The chemical problem at this site is that greasy side chains sit among charged groups and exposed backbone, spread over helices, strands and loops. A binder has to cover the former without leaving the latter short of partners. The target is a SnoaL-like domain-containing protein from Sorangium cellulosum, possibly a single domain of it, and the binder is a nanobody. All structures and binding effects here are computed predictions, not experimental results.

Target sequence: MDVKEPHQMNAIFADAFNAGDLDRIMALYEPGAVLAPAPGQRAAGAPAIREAIGALLALRGRMASKNNYCMQAGDIALLQGEWRLSFVGPDGEEVTETARSAEVVRRQPDGTWRYVLDHPAGDDTPR

Starting nanobody, the first lead: QVQLQESGGGLVQAGGSLRLSCAASGNTFSIYQMGWYRQAPGKEREFVAAIYIRDNTTYADSVKGRFTISRDNAKNTVYLQMNSLKPEDTAVYYCASNFGKYWGQGTQVTVSS

This is the structural model for those sequences.
Amino acid sequence: MDVKEPHQMNAIFADAFNAGDLDRIMALYEPGAVLAPAPGQRAAGAPAIREAIGALLALRGRMASKNNYCMQAGDIALLQGEWRLSFVGPDGEEVTETARSAEVVRRQPDGTWRYVLDHPAGDDTPR
Amino acid sequence: QVQLQESGGGLVQAGGSLRLSCAASGNTFSIYQMGWYRQAPGKEREFVAAIYIRDNTTYADSVKGRFTISRDNAKNTVYLQMNSLKPEDTAVYYCASNFGKYWGQGTQVTVSS
């Protein structure tokens, strides 16, 4: 998946997420990236990120995501996404979680973009 | 893999309170969704409460307003605060993660009249 514009990153993540495609998602991260997958948790580097994303995919939720802004300086961009994640709960009712994310992305030598920092609950209190 | 261990069960008088704990170990990324279930003798296991990634919660109608699920991510622990207990709440209580993919061994709660 070649992401040529930084503002496209979060929508492309959601597409890969909904496809259940862990390898496609992992390609969106730099090998040394840091993901904050839940409050008080961090996954640093590709092996930890793969584990965290794999566990998230196993929830079998459906994601919608759009990018609210993209503030670029050279090869670095700060993004805010706005996402919705929906599950069928244990009693059969649909449960929805939402947040505005914060991401730092970096342009690669081949012109594509990857996540450096990914904070899905960027509208939450820092830990 | 994820290991779940419940604690805090016991005998309590009707109208009383108990707090159950569920400590998680192993791959703690697998606890994004946690839940409590219970099974009374001769009955099927039933849903009690769930907590999700951003701490949204859901409850079975029979416990809504009396029970509260919460989480402490620093301790990898999920809690069930049970207030205004009734004899009908007597059961073995299990914690589970990932919609029941991983289960604890259960803790007995007995509510006497």
């Amino acid at each position: 998946m070649d992401v040529k514009e930084p503002h496209q990153m979060n929508a492309i993540f959601a597409d890969a997420f909904n496809a259940g495609d862990l390898d496609r998602i992992m390609a969106l991260y730099e090998p040394g990236a840091v993901l904050a997958p839940a409050p008080g948790q961090r996954a640093a580097g590709a092996p930890a990120i793969r584990e965290a994303i794999g566990a998230l995919l196993a929830l079998r939720g459906r994601m919608a995501s759009k990018n609210n802004y993209c503030m670029q300086a050279g090869d670095i961009a700060l993004l805010q996404g706005e996402w919705r994640l929906s599950f069928v709960g244990p009693d059969g009712e649909e449960v929805t979680e939402t947040a505005r994310s914060a991401e730092v992305v970096r342009r690669q030598p081949d012109g594509t973009w990857r996540y450096v920092l990914d904070h899905p609950a960027g509208d939450d209190t820092p830990r | 893999q994820v290991q779940l261990q419940e604690s805090g069960g016991g005998l309590v008088q009707a109208g009383g309170s108990l707090r159950l704990s569920c400590a998680a170990s192993g791959n703690t990324f697998s606890i994004y969704q946690m839940g409590w279930y219970r099974q009374a003798p001769g009955k099927e296991r039933e849903f009690v409460a769930a907590i999700y990634i951003r701490d949204n919660t859901t409850y079975a109608d029979s416990v809504k307003g009396r029970f509260t699920i919460s989480r402490d991510n620093a301790k990898n622990t999920v809690y069930l605060q049970m207030n205004s207990l009734k004899p009908e709440d007597t059961a073995v209580y299990y914690c589970a993660s990932n919609f029941g993919k991983y289960w604890g061994q259960g803790t007995q709660v007995t509510v006497s009249s």

Numbering is sequential along each chain rather than following an antibody scheme. All substitutions are in the binder.

## Mutant 1

F29Y changes a CDR1 ring lying against target Q41, A43, E51 and A52. R54N removes a CDR2 arginine that contacts target E97 to A99 and forms salt bridges with D123 and D124. The predicted effect is strongly negative. No reliable pose emerges, so lost charge pairing is only a possible explanation.

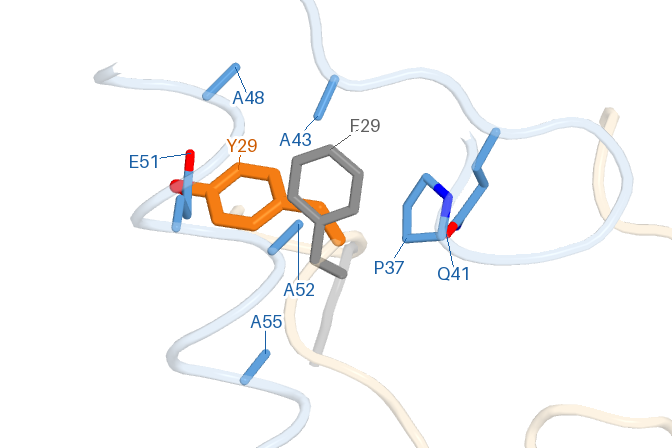
F29Y overlaid on the earlier pose near target Q41, A43 and E51, with the old side chain gray, the new one orange and target residues blue. Here and below, any dashes link polar atoms that lie close in one sampled model; the text follows the consensus of the predictions, so the two can differ.

## Mutant 2

Y32R replaces a ring resting on target P37, A55, L56 and L59. It comes with I53L, beside target E97, and R54N, again at the salt-bridging arginine. This mutant is predicted to bind much worse. Its placement is too uncertain to read contacts, though arginine seems a poor match for a leucine-rich patch.

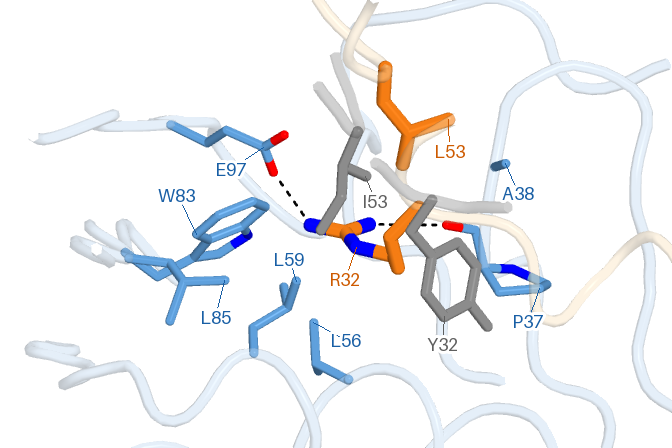
Y32R and I53L near target L56, L59 and E97.

## Mutant 3

T28I changes a residue whose backbone bonds to target Q41, while F29S and Y32F alter the rings against target E51 and L56, respectively. The set is predicted to be very damaging. Again the model cannot settle on a pose; losing the bulk of F29 and the hydroxyl of Y32 could both contribute.

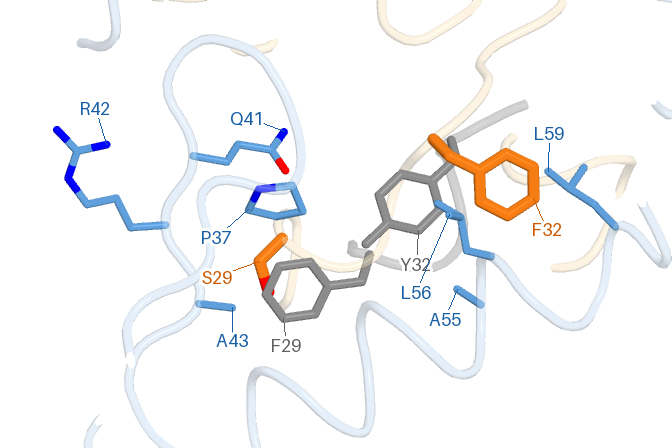
Y32F and F29S near target Q41, A43, A55 and L56.

## Mutant 4

F29Y returns at the ring beside target E51, now with I53M and R54M, where both old residues touch target E97. The combination is predicted to improve binding and becomes the current lead.

Y29 hydrogen-bonds to target E51, packs against R42, A43 and A48, and bonds to Q41 through its backbone. M53 reaches target A38 and L56, and M54 reaches W83 and A121, while both bond to E97 through their backbones. Flexible nonpolar chains plausibly gain enough burial to outweigh the lost salt bridges. Evidently F29Y, shared with mutant 1, is not prohibitive in itself.

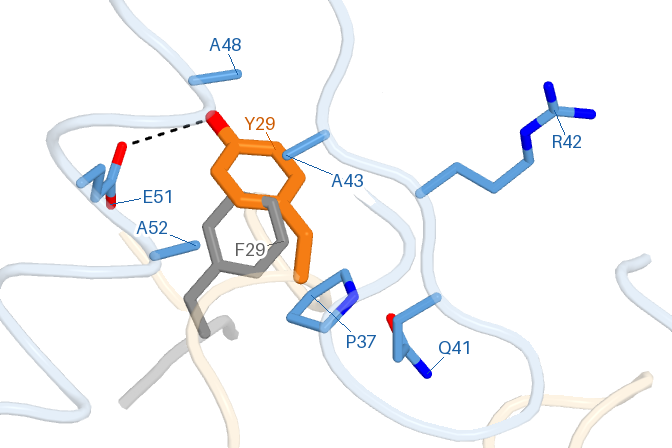
F29Y among target R42, A43, A48 and E51.

## Mutant 5

T28I removes a hydrogen bond donor beside target Q41, and Y32I changes the ring on target A55, L56 and L59. M53F and M54Q replace the methionines on target L56 and W83. Binding is predicted to be far worse. I32 retains its patch and F53 finds target W83 and L85, but I28 only grazes Q41 and Q54 loses A121. The polar Q54 may suit this recess poorly.

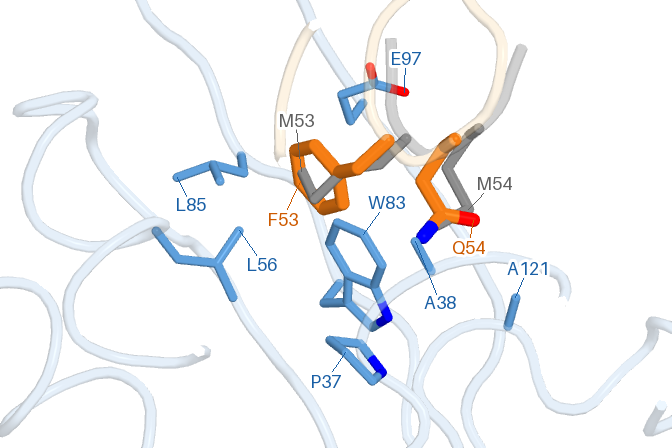
M53F and M54Q near target L56, W83, L85 and E97.

## Mutant 6

T28S alters the partner of target Q41, Y32K the ring on the target's leucines, and T58V a residue skimming target D91. Together they are predicted to impair binding severely. S28 bonds to Q41 through its backbone, and V58 adds little. K32 loses target L59, and its charge is probably unwelcome on that nonpolar surface.

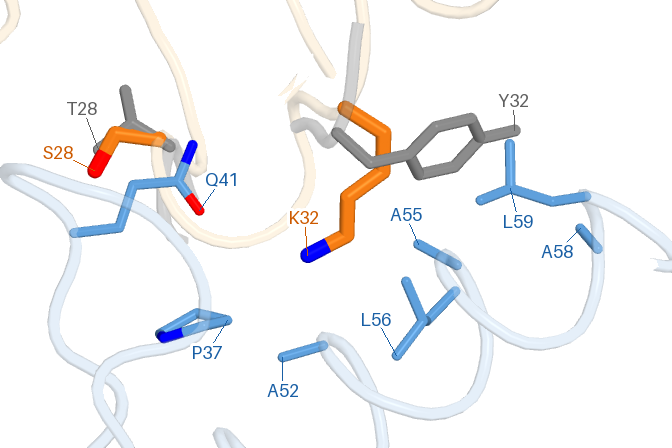
Y32K and T28S near target Q41, A55, L56 and L59.

## Mutant 7

Y29K removes the tyrosine bonded to target E51, and F99I replaces the CDR3 ring on target L59, F87, G89 and P90. The predicted effect is large and negative. K29 makes only glancing contacts, with no salt bridge to E51, and I99 loses L59. Both positions seem to benefit from a ring's breadth.

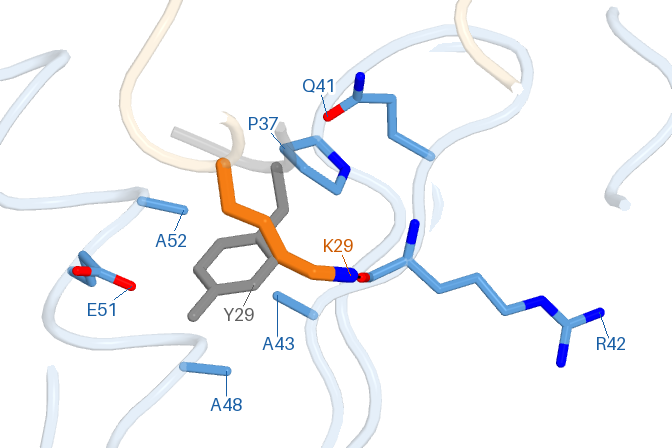
Y29K near target R42, A43, A48 and E51.

## Mutant 8

N27G deletes a side chain hydrogen-bonded to target E51, and Y52S shrinks the ring on target F87, P90, V95 and E97. The pair is predicted to bind much worse. G27 has no lasting contact. S52 bonds to E97 but leaves the nonpolar residues, probably a poor exchange.

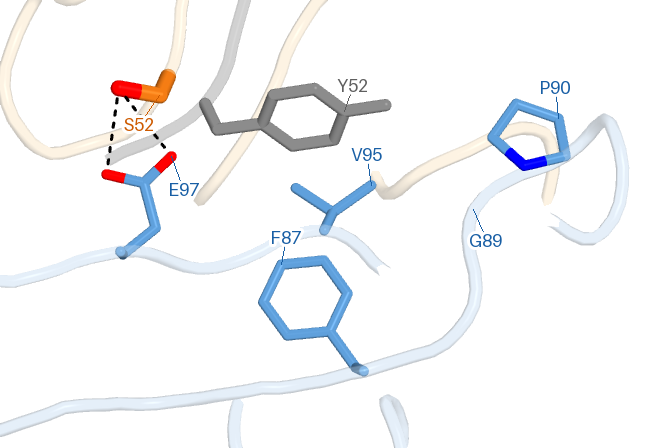
Y52S near target F87, P90, V95 and E97.

## Mutant 9

N27Q lengthens a partner of target E51, and I31T changes a residue brushing target A38. Y32W and Y52H swap the rings on target L59 and F87, respectively. The prediction is strongly negative. W32 gains target P37 and A52 but loses L59, H52 loses P90, and neither Q27 nor Y29 bonds to E51. The new packing apparently cannot compensate.

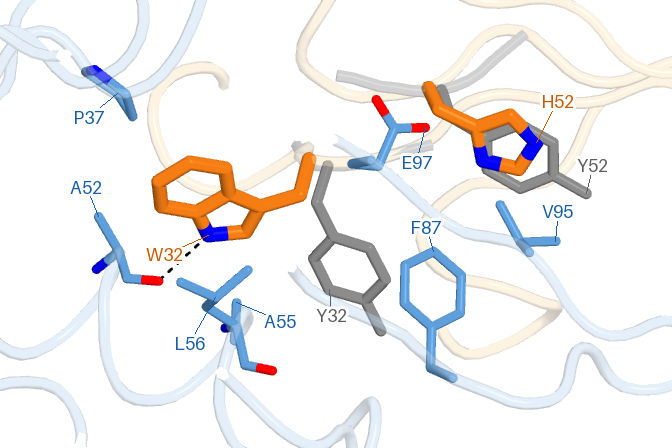
Y32W and Y52H near target P37, L56, F87 and V95.

## Mutant 10

S30D changes a serine against target E51, and Y52H again replaces the ring on target F87, P90, V95 and E97. This is predicted to be highly damaging. D30 brings like charges together, and H52 keeps only E97. Repulsion and lost nonpolar contact are both plausible causes.

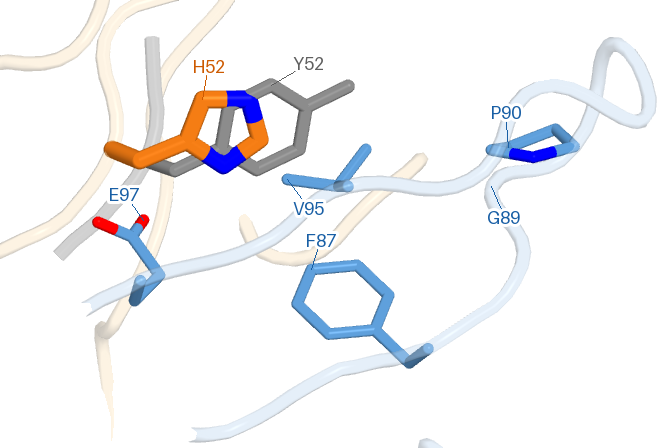
Y52H near target F87, V95 and E97.

## Mutant 11

T58Q and N98R change residues in light contact with target D91 and A55, while F99Y adds a hydroxyl to the ring on target L59 and P90. The mutant is predicted to bind far worse. Yet Q58 bonds to D91, R98 packs against A55, and Y99 bonds to the backbone of target V88. The cost may lie in CDR1, where T28 and Y29 lose hydrogen bonds to target Q41 and E51.

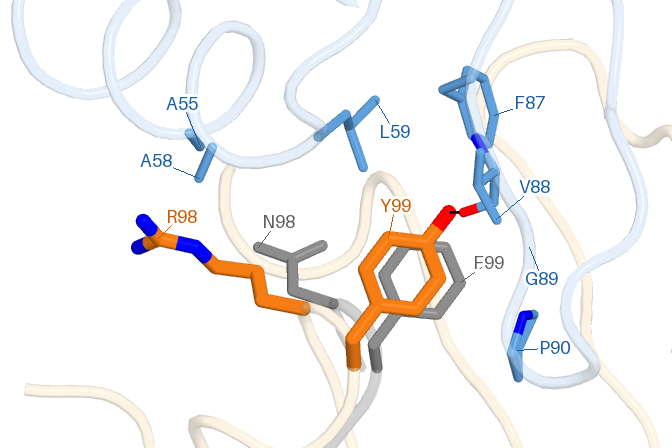
F99Y and N98R near target A55, L59, V88 and P90.

## Mutant 12

N27H and S30R change neighbors of target E51, while T28S and N56Q replace hydrogen-bond partners of target Q41 and E97. The predicted effect is sharply negative. R30 gains a salt bridge to E51, but H27 nearly loses touch with it. S28 and Q56 bond through their backbones instead. The original side-chain bonds may matter more than the new charge pair.

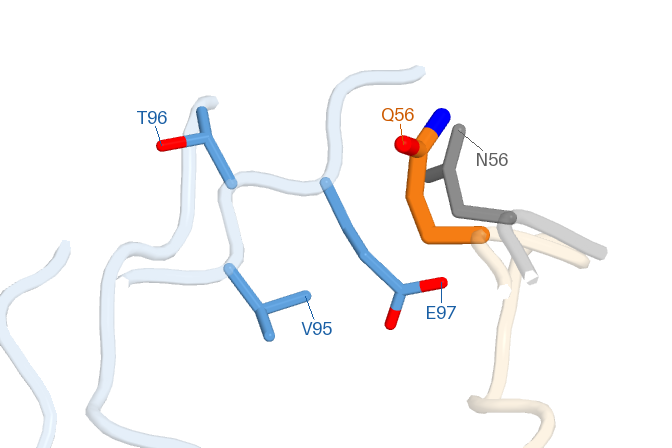
N56Q beside target V95, T96 and E97.

## Mutant 13

Y32V shrinks the ring on target A55, L56 and L59, and F99Y revisits the ring on target L59, F87, G89 and P90. The pair is predicted to be advantageous, and both substitutions enter the current lead.

V32 covers the same patch, so a ring appears unnecessary there. Y99 trades target F87 for V88 and bonds to its backbone. Unlike in mutant 11, the CDR1 hydrogen bonds survive, which may let that gain count.

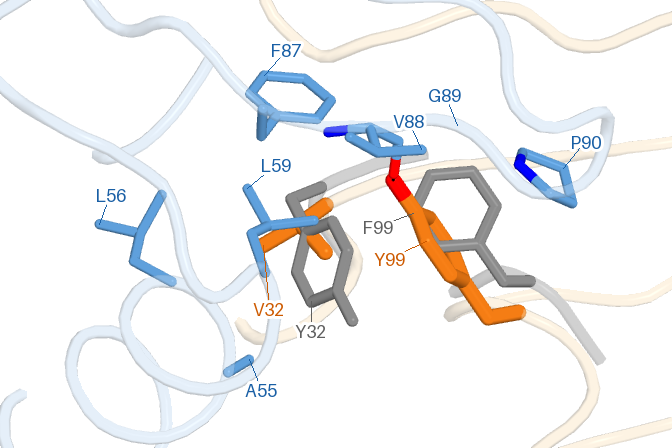
F99Y and Y32V near target A55, L56, L59 and V88.

## Mutant 14

T28Y and Y29N replace partners of target Q41 and E51, V32A trims the contact with the target's leucines, and Y99F removes the hydroxyl beside target V88. These are predicted to impair binding. A32 keeps its neighbors, but Y28 only skims Q41, N29 trades broad packing for a bond to the target R42 backbone, and F99 loses the V88 bond. The losses probably add up.

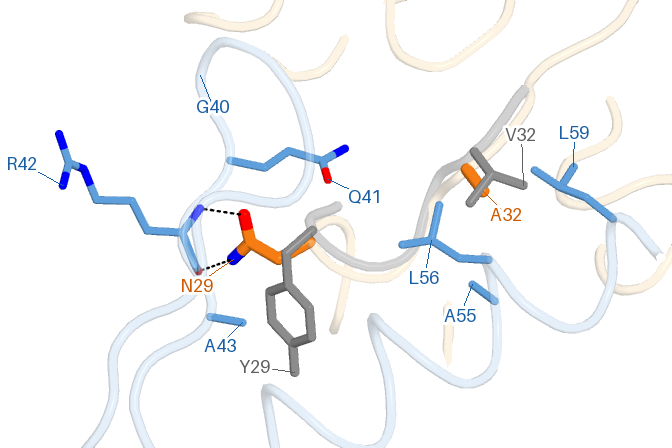
Y29N and V32A near target R42, A43, A55 and L56.

## Mutant 15

S30W enlarges the serine at target E51, and M54R restores arginine where methionine touches target W83, E97 and A121. Predicted binding is much worse. W30 reaches target P37, A52, L56 and P120, while R54 pairs with D123 but abandons the methionine's contacts. Y29 also loses its hydrogen bonds, suggesting a displaced binder.

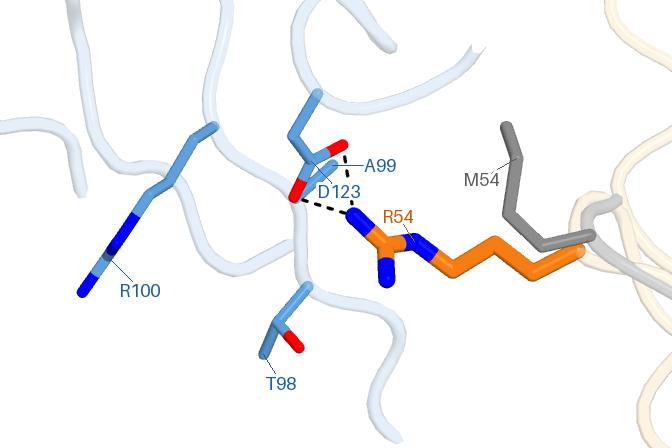
M54R near target A99, R100 and D123, with the old binder overlaid on the new pose.

## Mutant 16

T28Q changes the partner of target Q41, M54F the methionine on target W83, and N56Y the asparagine bonded to target E97. The set is predicted to be very damaging. F54 and Y56 both touch more of the target, although Q28 loses the Q41 bond and Y99 slips off target V88. The contacts do not clearly explain so large a drop.

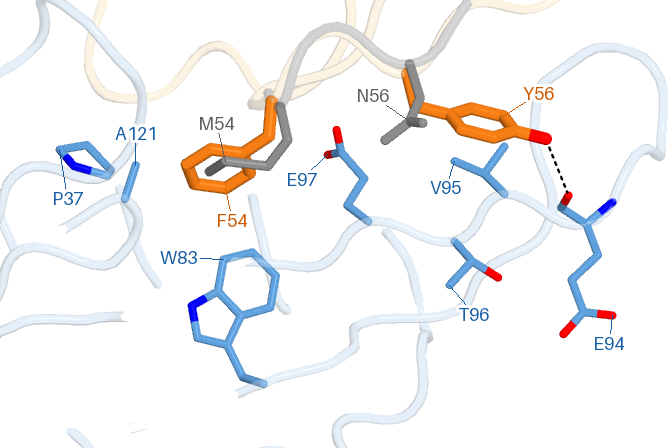
M54F and N56Y near target W83, E94, V95 and E97.

## Mutant 17

Q33E and D55G change residues grazing target P90 and E97, respectively. Y52F alters the ring on target F87, V95 and E97, and N56T replaces a hydrogen-bond partner of E97. This mutant is predicted to bind better and takes over as the current lead.

F52 packs against target F87, P90 and V95, an entirely nonpolar set. G55 and T56 bond to E97 through their backbones, and T56 also keeps a side-chain bond and reaches V95. Removing D55 may ease repulsion near E97, while E33 remains peripheral. No single substitution can be credited.

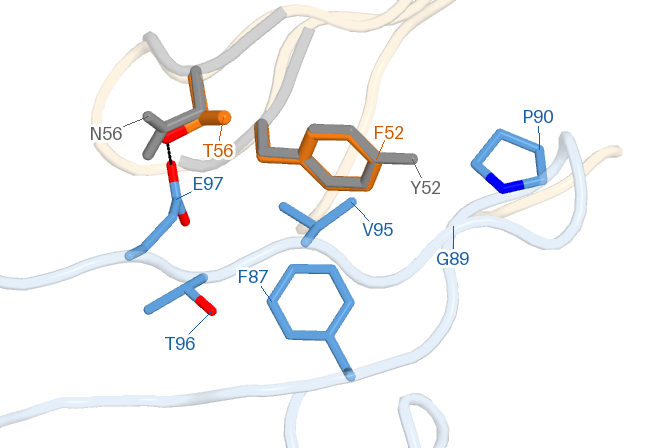
Y52F and N56T near target F87, P90, V95 and E97.

## Mutant 18

S30R changes the serine at target E51, and V32E the valine on target A55, L56 and L59. A50F enlarges a residue skimming target P90, and M53L replaces the methionine on target A38 and L56. The predicted effect is strongly negative. L53 preserves its contacts and F50 packs against P90, but R30 forms no salt bridge and N27 loses E51. E32 leaves both leucines, likely because a carboxylate is costly to bury.

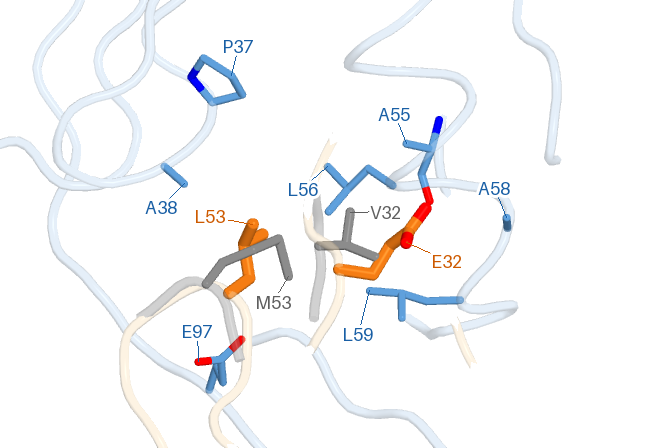
M53L and V32E near target A38, A55, L56 and L59.

## What this target wants

Mutant 17 is the best overall, with a confidently modelled interface and far better predicted binding than the start. It carries F29Y, Y32V, Q33E, Y52F, I53M, R54M, D55G, N56T and F99Y.

Final sequence: QVQLQESGGGLVQAGGSLRLSCAASGNTYSIVEMGWYRQAPGKEREFVAAIFMMGTTTYADSVKGRFTISRDNAKNTVYLQMNSLKPEDTAVYYCASNYGKYWGQGTQVTVSS

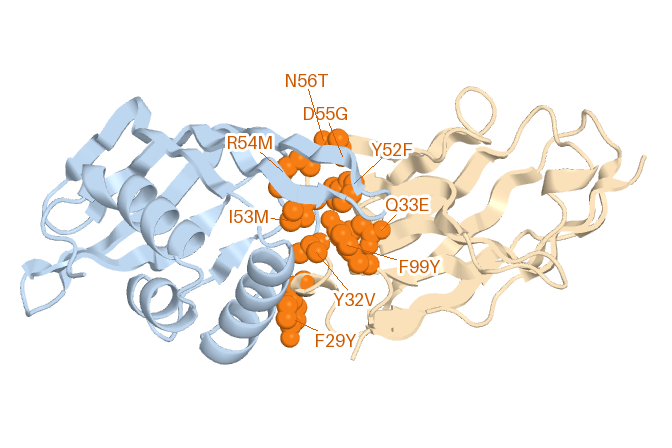
The final complex, with the target pale blue, the binder pale orange and side chains that differ from the start as orange spheres.

Since substitutions always come in groups, individual preferences are inferences. In CDR1, the predictions favor N27, T28 and Y29 hydrogen-bonding to target Q41 and E51, a small neutral residue at 30, and valine at 32 against target A55, L56 and L59.

In CDR2, they favor phenylalanine at 52 over target F87, P90 and V95, flexible nonpolar chains at 53 and 54 reaching target L56 and W83, and compact residues at 55 and 56 that bond to target E97. In CDR3, tyrosine at 99 suits both the nonpolar surface and the backbone of target V88.

The predictions disfavor charge at binder position 32, an acid beside target E51, and shrinking the rings at 29, 52 or 99. They also argue against adding a salt bridge or extra bulk at the expense of the existing CDR1 hydrogen bonds.